Picture an isoleucine in a surface loop of the chi subunit of DNA polymerase III, with a nanobody's side chains gathered around it. This protein, from Gammaproteobacteria, is our target. Every structure and binding effect we discuss comes from computation, and none from measurement.

Here is the target: MSKKQVDFYLISNRLRDAKYKLASRLANKLSRLDKKALIITDSKEQTEHLSQIMWSFRDSSFLAHERIDQLESQAEIAKRYKQGLNFVVIGDALSVSAEILENNFSVMINLASEVPIYSHHFERVAEIVESDDSEKKAARTRYKHYQGEGFSIETHSLEL

And here is the starting nanobody, our binder: QVQLQESGGGLVQSGGSLRLSCAASRNISSFKLVGWYRQAPGNQRELVASILNDGLPYYVDSVKGRFTISRDIAENTVYLQMNSLNPEDTAVYYCKGYLREGDKLEEYWGKGTQVTVSS

In silico complex, binder last:
């Protein structure tokens, strides 16, 4: 019986946009492995900010992605995956519907302050925690949530 | 004023069936997700099944194929049909709902209903 897993990435240094940059690195790694990633934010505004970072991810390249808030129909995601397209899906927690969740994402990457209520639909979750005290406090609450839901939890400290 | 009330628990023999109900004081469609949790003595409360407001169900592996979550909008109720029960299913079953309040979700718990499965 396999157990669901959460990986908490604790960023130890202060760097502007640290959590968005790390989320982009994780999503890029998954994309190179042909694995689907969903990145969750707190708001449309945060989704837009993440998108801007992903468009300039490397000096001369970008990370292909689709914003949920810009889709005319969320069913388009499944259609594009069927066509063999490789891209990351991003959006705020409340914008996600069943049509998004049914795409067999390998990882949910959470940038939101709270655990998305559909987190149990994912076998793997990546949590990103910046170094400031308010982010750490919110992360401890999320950690407790995953413990209460029976996830295996691993913690990784890193410097960006 | 938001209330969730469970019913349908009781004593049943191994191999039997029960149907739990979670009645809501608000329109059940207003909940983004409704879930059933259970807690056996000495254990933490654990998810059993959930249903999104657009109808997508989820089941943990231990109940998949035996339990069915559904909703009846007209009755304002979420159901958990539990078939092929075994003693390991013995627990207090709780209904939990997430109600959208503007840009946030507020969680609400029922008081629980006891399910006891005898061998």
């Amino acid at each position: 019986m396999s157990k669901k897993q959460v990986d908490f990435y604790l960023i130890s240094n202060r760097l502007r946009d640290a959590k968005y940059k790390l989320a982009s690195r994780l999503a890029n790694k998954l994309s190179r492995l042909d694995k689907k990633a969903l990145i969750i934010t707190d708001s449309k505004e945060q989704t837009e900010h993440l998108s801007q970072i992903m468009w300039s991810f490397r000096d001369s390249s970008f990370l292909a992605h689709e914003r949920i808030d810009q889709l005319e129909s969320q069913a388009e995601i499944a259609k594009r995956y069927k066509q063999g397209l490789n891209f990351v899906v991003i959006g705020d927690a409340l914008s996600v519907s069943a049509e998004i969740l049914e795409n067999n994402f390998s990882v949910m990457i959470n940038l939101a302050s709270e655990v998305p209520i559909y987190s149990h639909h994912f076998e793997r979750v990546a949590e990103i925690v910046e170094s400031d005290d308010s982010e750490k406090k919110a992360a401890r609450t999320r950690y407790k949530h995953y413990q209460g839901e029976g996830f295996s939890i691993e913690t990784h400290s890193l410097e960006l | 004023q938001v209330q969730l009330q469970e019913s349908g628990g009781g004593l049943v023999q191994s191999g039997g069936s029960l149907r739990l109900s979670c009645a809501a004081s608000r329109n059940i469609s207003s909940f983004k997700l409704v879930g059933w949790y259970r807690q056996a003595p000495g254990n933490q409360r654990e998810l059993v099944a959930s249903i999104l407001n657009d109808g997508l169900p989820y089941y943990v592996d231990s109940v998949k194929g035996r339990f069915t979550i559904s909703r009846d909008i007209a009755e304002n109720t979420v159901y958990l049909q539990m078939n092929s029960l075994n003693p390991e299913d013995t627990a207090v079953y709780y209904c939990k709902g997430y109600l959208r309040e503007g840009d946030k979700l507020e969680e609400y718990w029922g008081k629980g209903t006891q399910v006891t499965v005898s061998s």

We number sequentially along each chain, without an antibody numbering scheme. That isoleucine is the target's I117, and the binder meets it with K32 and L33 from CDR1 and Y98 and L105 from CDR3. CDR2 covers the target's A98, L101, E102, H120 and H121, while CDR3 also reaches its L94. Each mutant is built on the running best and compared with it.

## Mutant 1: L33M

For L33M, the prediction is binding greatly weakened relative to the running best. The binder's L33 rests against the target's I117. Methionine keeps that contact and reaches the target's H120, but the binder's K32 loses both its hold on I117 and its hydrogen bond to the target's V96 backbone. A long, flexible chain may fit here less well than branched leucine.

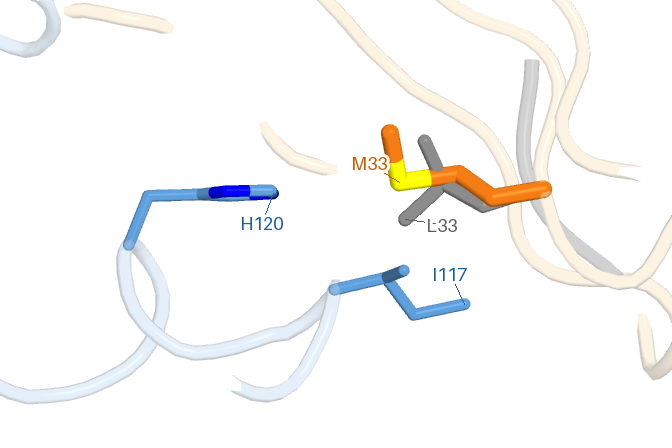
L33M beside the target's I117 and H120, with the old side chain gray, the new one orange and target residues blue. Dashes in these pictures mark polar contacts in a single prediction; some don't hold up in repeat predictions, and the text doesn't count them.

## Mutant 2: L33D

The binder bearing L33D is predicted to underperform the running best by a wide margin. It has no reliable docked position, so we cannot read new contacts. Putting a charge against the target's hydrophobic I117 probably means shedding water with nothing in return.

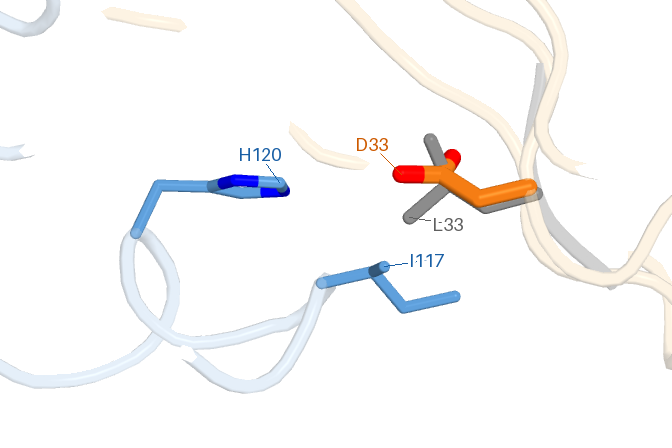
L33D laid onto the earlier design's pose, with the target's I117 and H120.

## Mutant 3: L56Q

Think of L56Q as a major downgrade to predicted binding. In CDR2, the binder's L56 nestles among the target's A98, L101, E102 and H121. With glutamine, the binder's placement becomes uncertain. A polar amide is presumably a poor substitute for leucine against the nonpolar parts of those residues.

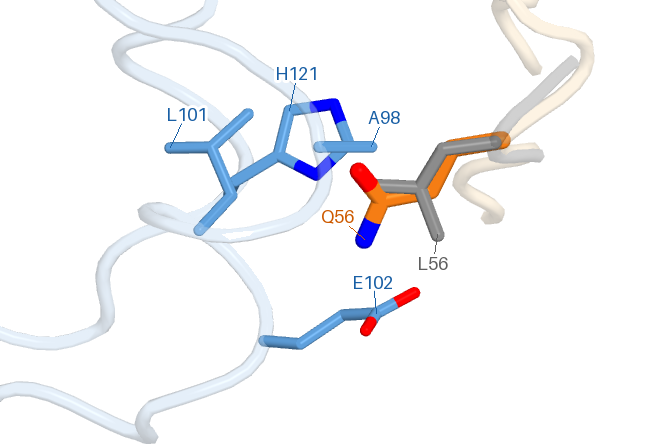
L56Q with the target's A98, L101, E102 and H121.

## Mutant 4: D103L

With D103L, computed binding weakens relative to the running best. This CDR3 position only grazes the target's L94, whether it holds aspartate or leucine. The contacts don't explain the loss, though a position so lightly engaged may prefer a side chain that likes water.

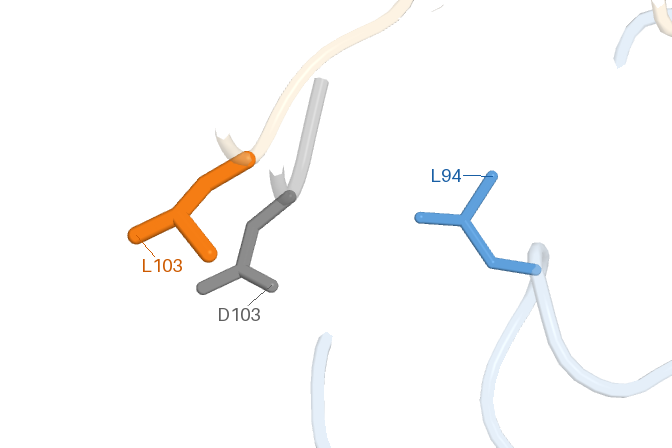
D103L near the target's L94.

## Mutant 5: D103E

The binder bearing D103E is expected to perform about like the running best. Glutamate keeps the negative charge and the same glancing contact with the target's L94. That fits a preference for polarity over any particular length. We keep D103.

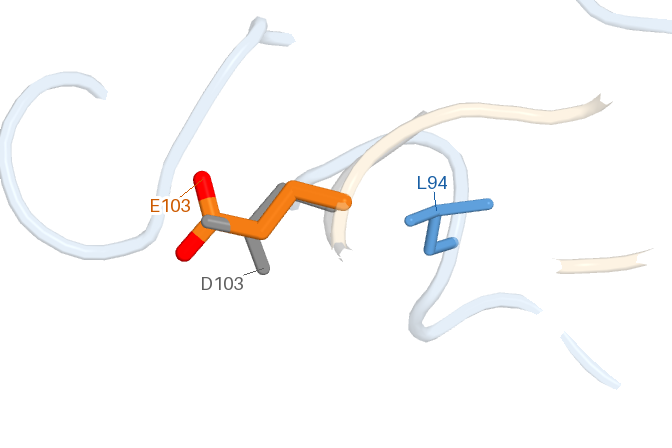
D103E near the target's L94.

## Mutant 6: K32N

Think of K32N as a steep downgrade in modelled binding. The binder's K32 does double duty in CDR1, lying along the target's I117 and hydrogen bonding to the backbone of its V96. Asparagine loses the bond and merely brushes I117. It is polar enough, but probably too short.

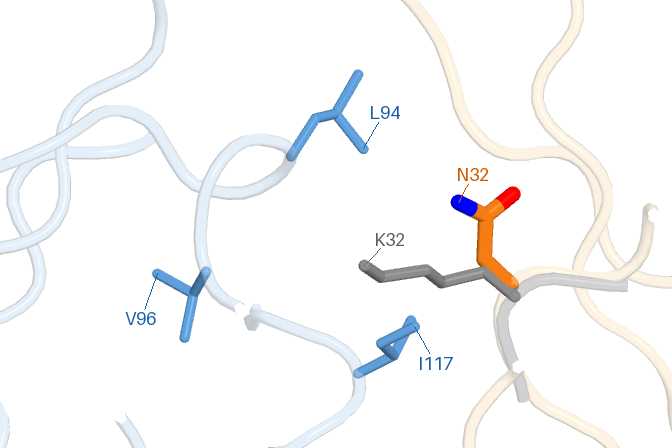
K32N with the target's L94, V96 and I117.

## Mutant 7: D54E

For D54E, the call is improved predicted binding relative to the running best. In CDR2, the binder's aspartate touches the target's A98 and hydrogen bonds to its backbone. Glutamate gives up that bond but lies against both S97 and A98 of the target. Its extra methylene may let it sit more comfortably while keeping the charge. We carry D54E forward.

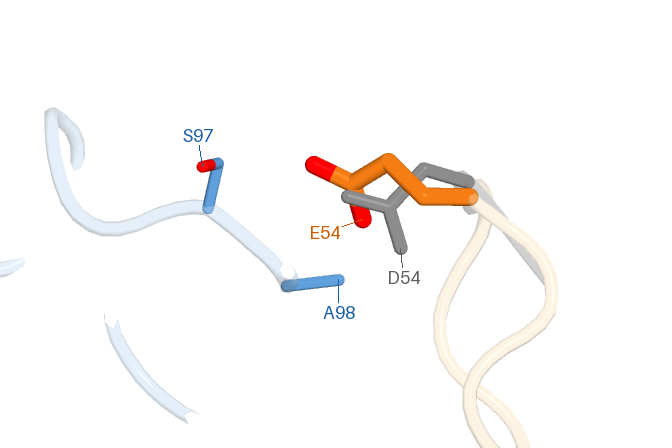
D54E with the target's S97 and A98.

## Mutant 8: L33V

The binder bearing L33V falls far below the running best in predicted binding. The leucine contact with the target's I117 gives way to a complex that cannot be placed with confidence. Valine is hydrophobic too, so that property alone seems insufficient. It may simply lack the reach.

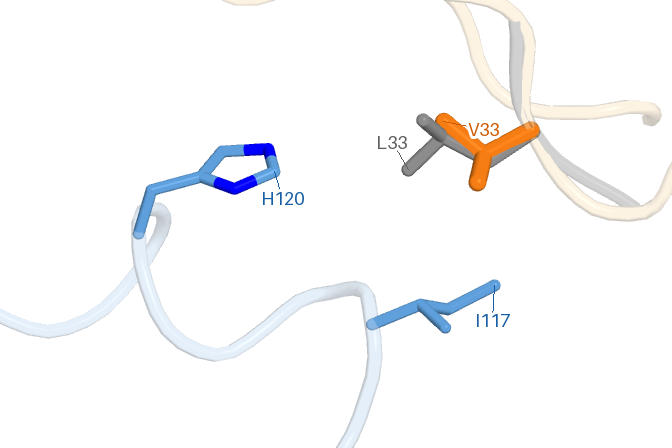
L33V laid onto the earlier design's pose, with the target's I117 and H120.

## Mutant 9: S50N+Y98I

Think of S50N+Y98I as a downgrade to expected binding. In CDR2, the binder's S50 hydrogen bonds to the target's H120, whereas asparagine finds no lasting partner. In CDR3, isoleucine still meets the target's I117, as tyrosine does. Elsewhere, the binder's L52 trades the target's A98 for I117, and its R100 and L105 lose the target's L94. The interface seems to shift, and we cannot assign that to either edit alone.

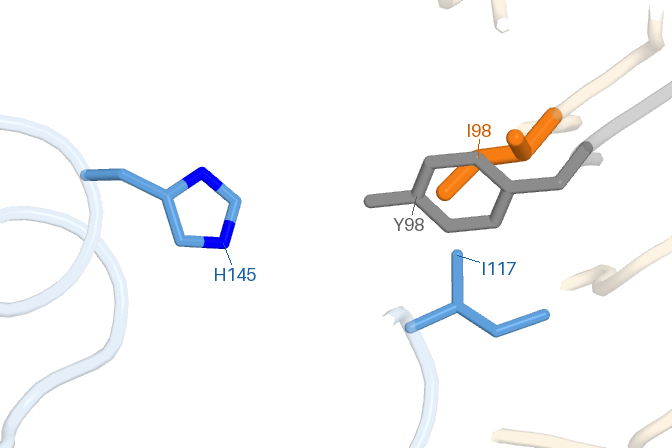
Y98I with the target's I117 and H145.

## Mutant 10: L33M

With L33M, now on the binder carrying E54, predicted binding is sharply weakened relative to the running best. Methionine touches the target's I117 just as leucine does, and this time the binder's K32 shows no loss. The contacts leave the result unexplained, but the repeat suggests that leucine's shape itself matters.

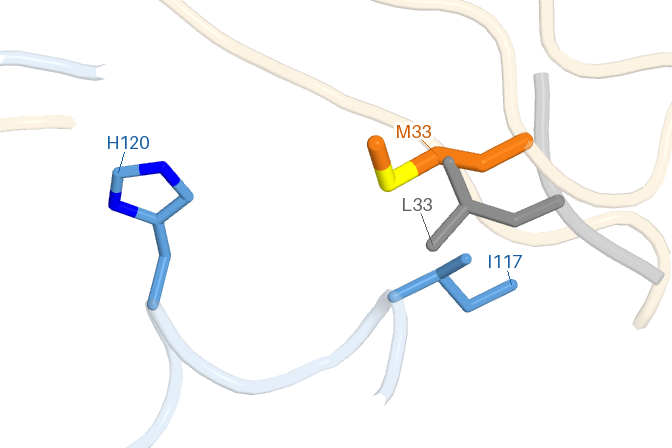
L33M with the target's I117 and H120.

## Mutant 11: K32R+E54L

The binder bearing K32R+E54L is computed to underperform the running best. Arginine keeps lysine's contacts with the target's I117 and V96 and adds a hydrogen bond to the backbone of its L94. Leucine at 54, however, lets go of the target's S97 and A98. The binder's L52 also leaves A98, and its Y37 loses a hydrogen bond to the target's E149. This mutant alone cannot tell us which edit is costly.

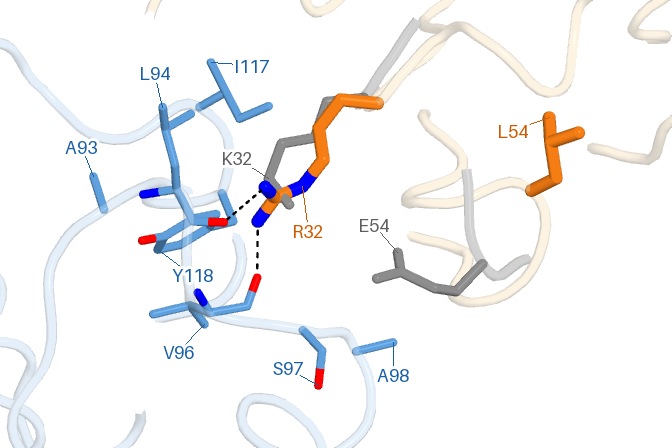
K32R+E54L with the target's A93, L94, V96, S97, A98, I117 and Y118.

## Mutant 12: K32R

Think of K32R by itself as an upgrade to predicted binding. Like lysine, arginine lies along the target's I117 and bonds to its V96 backbone, and its broad guanidinium group may hold that geometry better. Meanwhile, the binder's E54 exchanges its contact with the target's S97 for a hydrogen bond to the A98 backbone. We carry K32R forward, and can now infer that E54L is the liability in the previous pair.

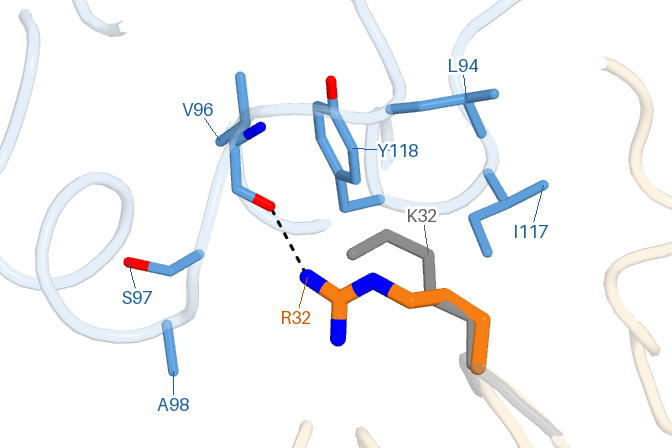
K32R with the target's L94, V96, S97, A98, I117 and Y118.

## Mutant 13: L52F

For L52F, we get a prediction of much weaker binding than the running best. The binder's L52, in CDR2, leans on the target's A98. Phenylalanine extends to the target's L101 and Y118 as well, but the binder's E54 loses its bond to the A98 backbone. The ring may crowd the loop, so touching more of the target need not help.

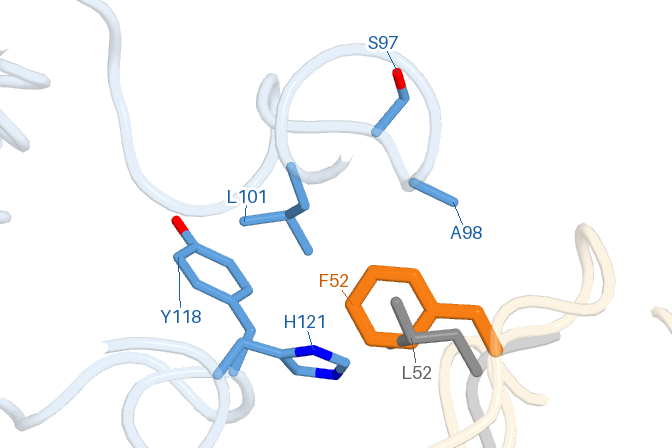
L52F with the target's S97, A98, L101, Y118 and H121.

## Mutant 14: L33W+E54Y

The binder bearing L33W+E54Y is predicted to trail the running best badly. Bulky rings replace the leucine against the target's I117 and the glutamate bonded to its A98, and no dependable binding arrangement emerges. Crowding is plausible at either position, and we cannot divide the blame.

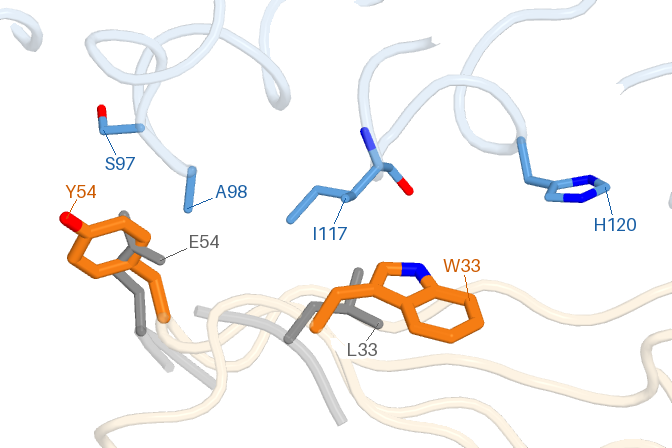
L33W+E54Y with the target's S97, A98, I117 and H120.

## Mutant 15: Y58W+R100L

Think of Y58W+R100L as an upgrade to computed binding. In CDR2, the binder's Y58 hydrogen bonds to the target's K4 and rests against K4, H120 and H121. Tryptophan leaves K4, stays against both histidines and bonds to the H120 backbone, as its indole NH is suited to do. In CDR3, leucine takes over arginine's contact with the target's L94, a natural hydrophobic match. Either edit or both could supply the gain, and we carry both forward.

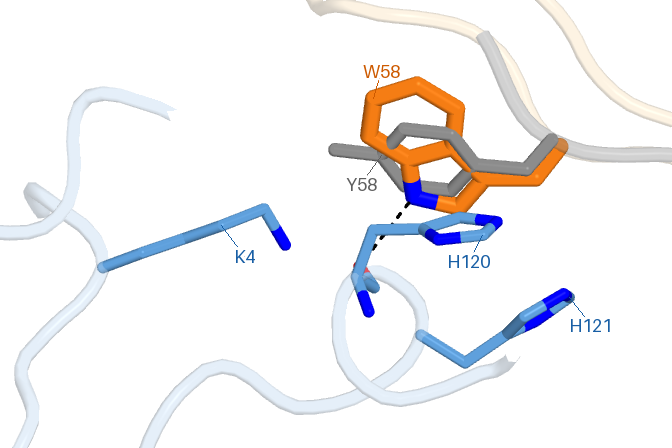
Y58W with the target's K4, H120 and H121.

## Mutant 16: R32A

With R32A, modelled binding is drastically weakened relative to the running best. Alanine cannot make arginine's hydrogen bond to the target's V96 backbone, and it scarcely reaches the target's I117. Together with asparagine, it suggests that this position needs a long side chain ending in a hydrogen bond donor.

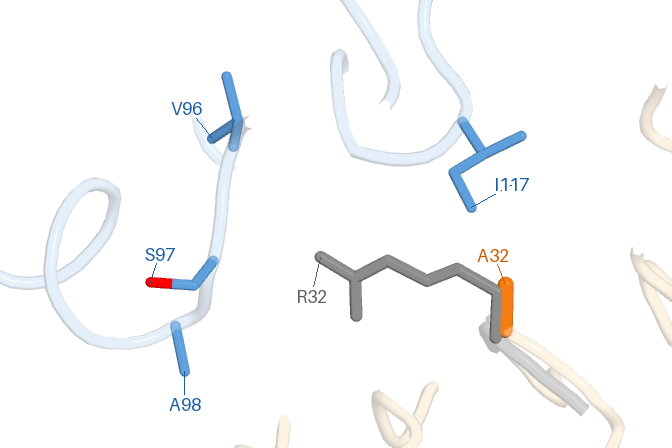
R32A with the target's V96, S97, A98 and I117.

## What this target wants

The overall best is mutant 15, carrying K32R+D54E+Y58W+R100L. Its predicted binding is far better than that of the starting design, and its interface is modelled with confidence.

Here is its sequence: QVQLQESGGGLVQSGGSLRLSCAASRNISSFRLVGWYRQAPGNQRELVASILNEGLPWYVDSVKGRFTISRDIAENTVYLQMNSLNPEDTAVYYCKGYLLEGDKLEEYWGKGTQVTVSS

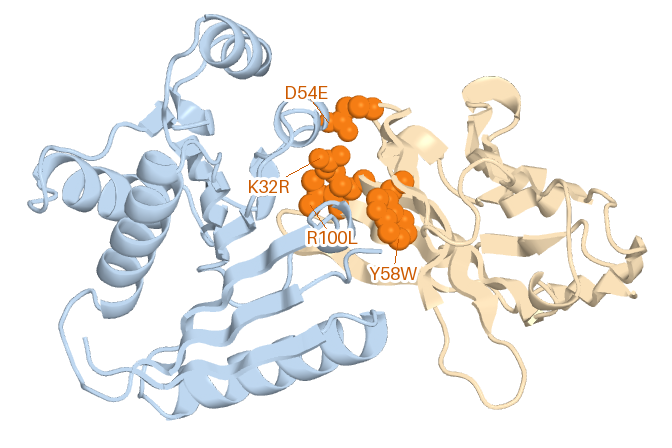
The whole final complex, with the target pale blue, the binder pale orange and the side chains that differ from the start as orange spheres.

Around the target's I117, the predictions favor leucine at binder position 33 and a long, basic residue at 32, with arginine ahead of lysine, bonding to the target's V96 backbone. The binder's Y98 and L105 complete that cluster. By the target's A98 and L101, they favor leucines at binder positions 52 and 56 and glutamate at 54. At the target's H120 and H121, the favored design offers a hydrogen bond from S50, contact from framework L47 and the broad ring of W58. That tryptophan is supported only together with the binder's L100, which meets the target's L94.

The predictions argue against short side chains at binder position 32, every replacement tried at 33, a larger ring at 52, a polar amide at 56, and leucine at 54 or 103. They favor hydrophobic side chains of just the right shape, bordered by polar ones long enough to reach the target's backbone.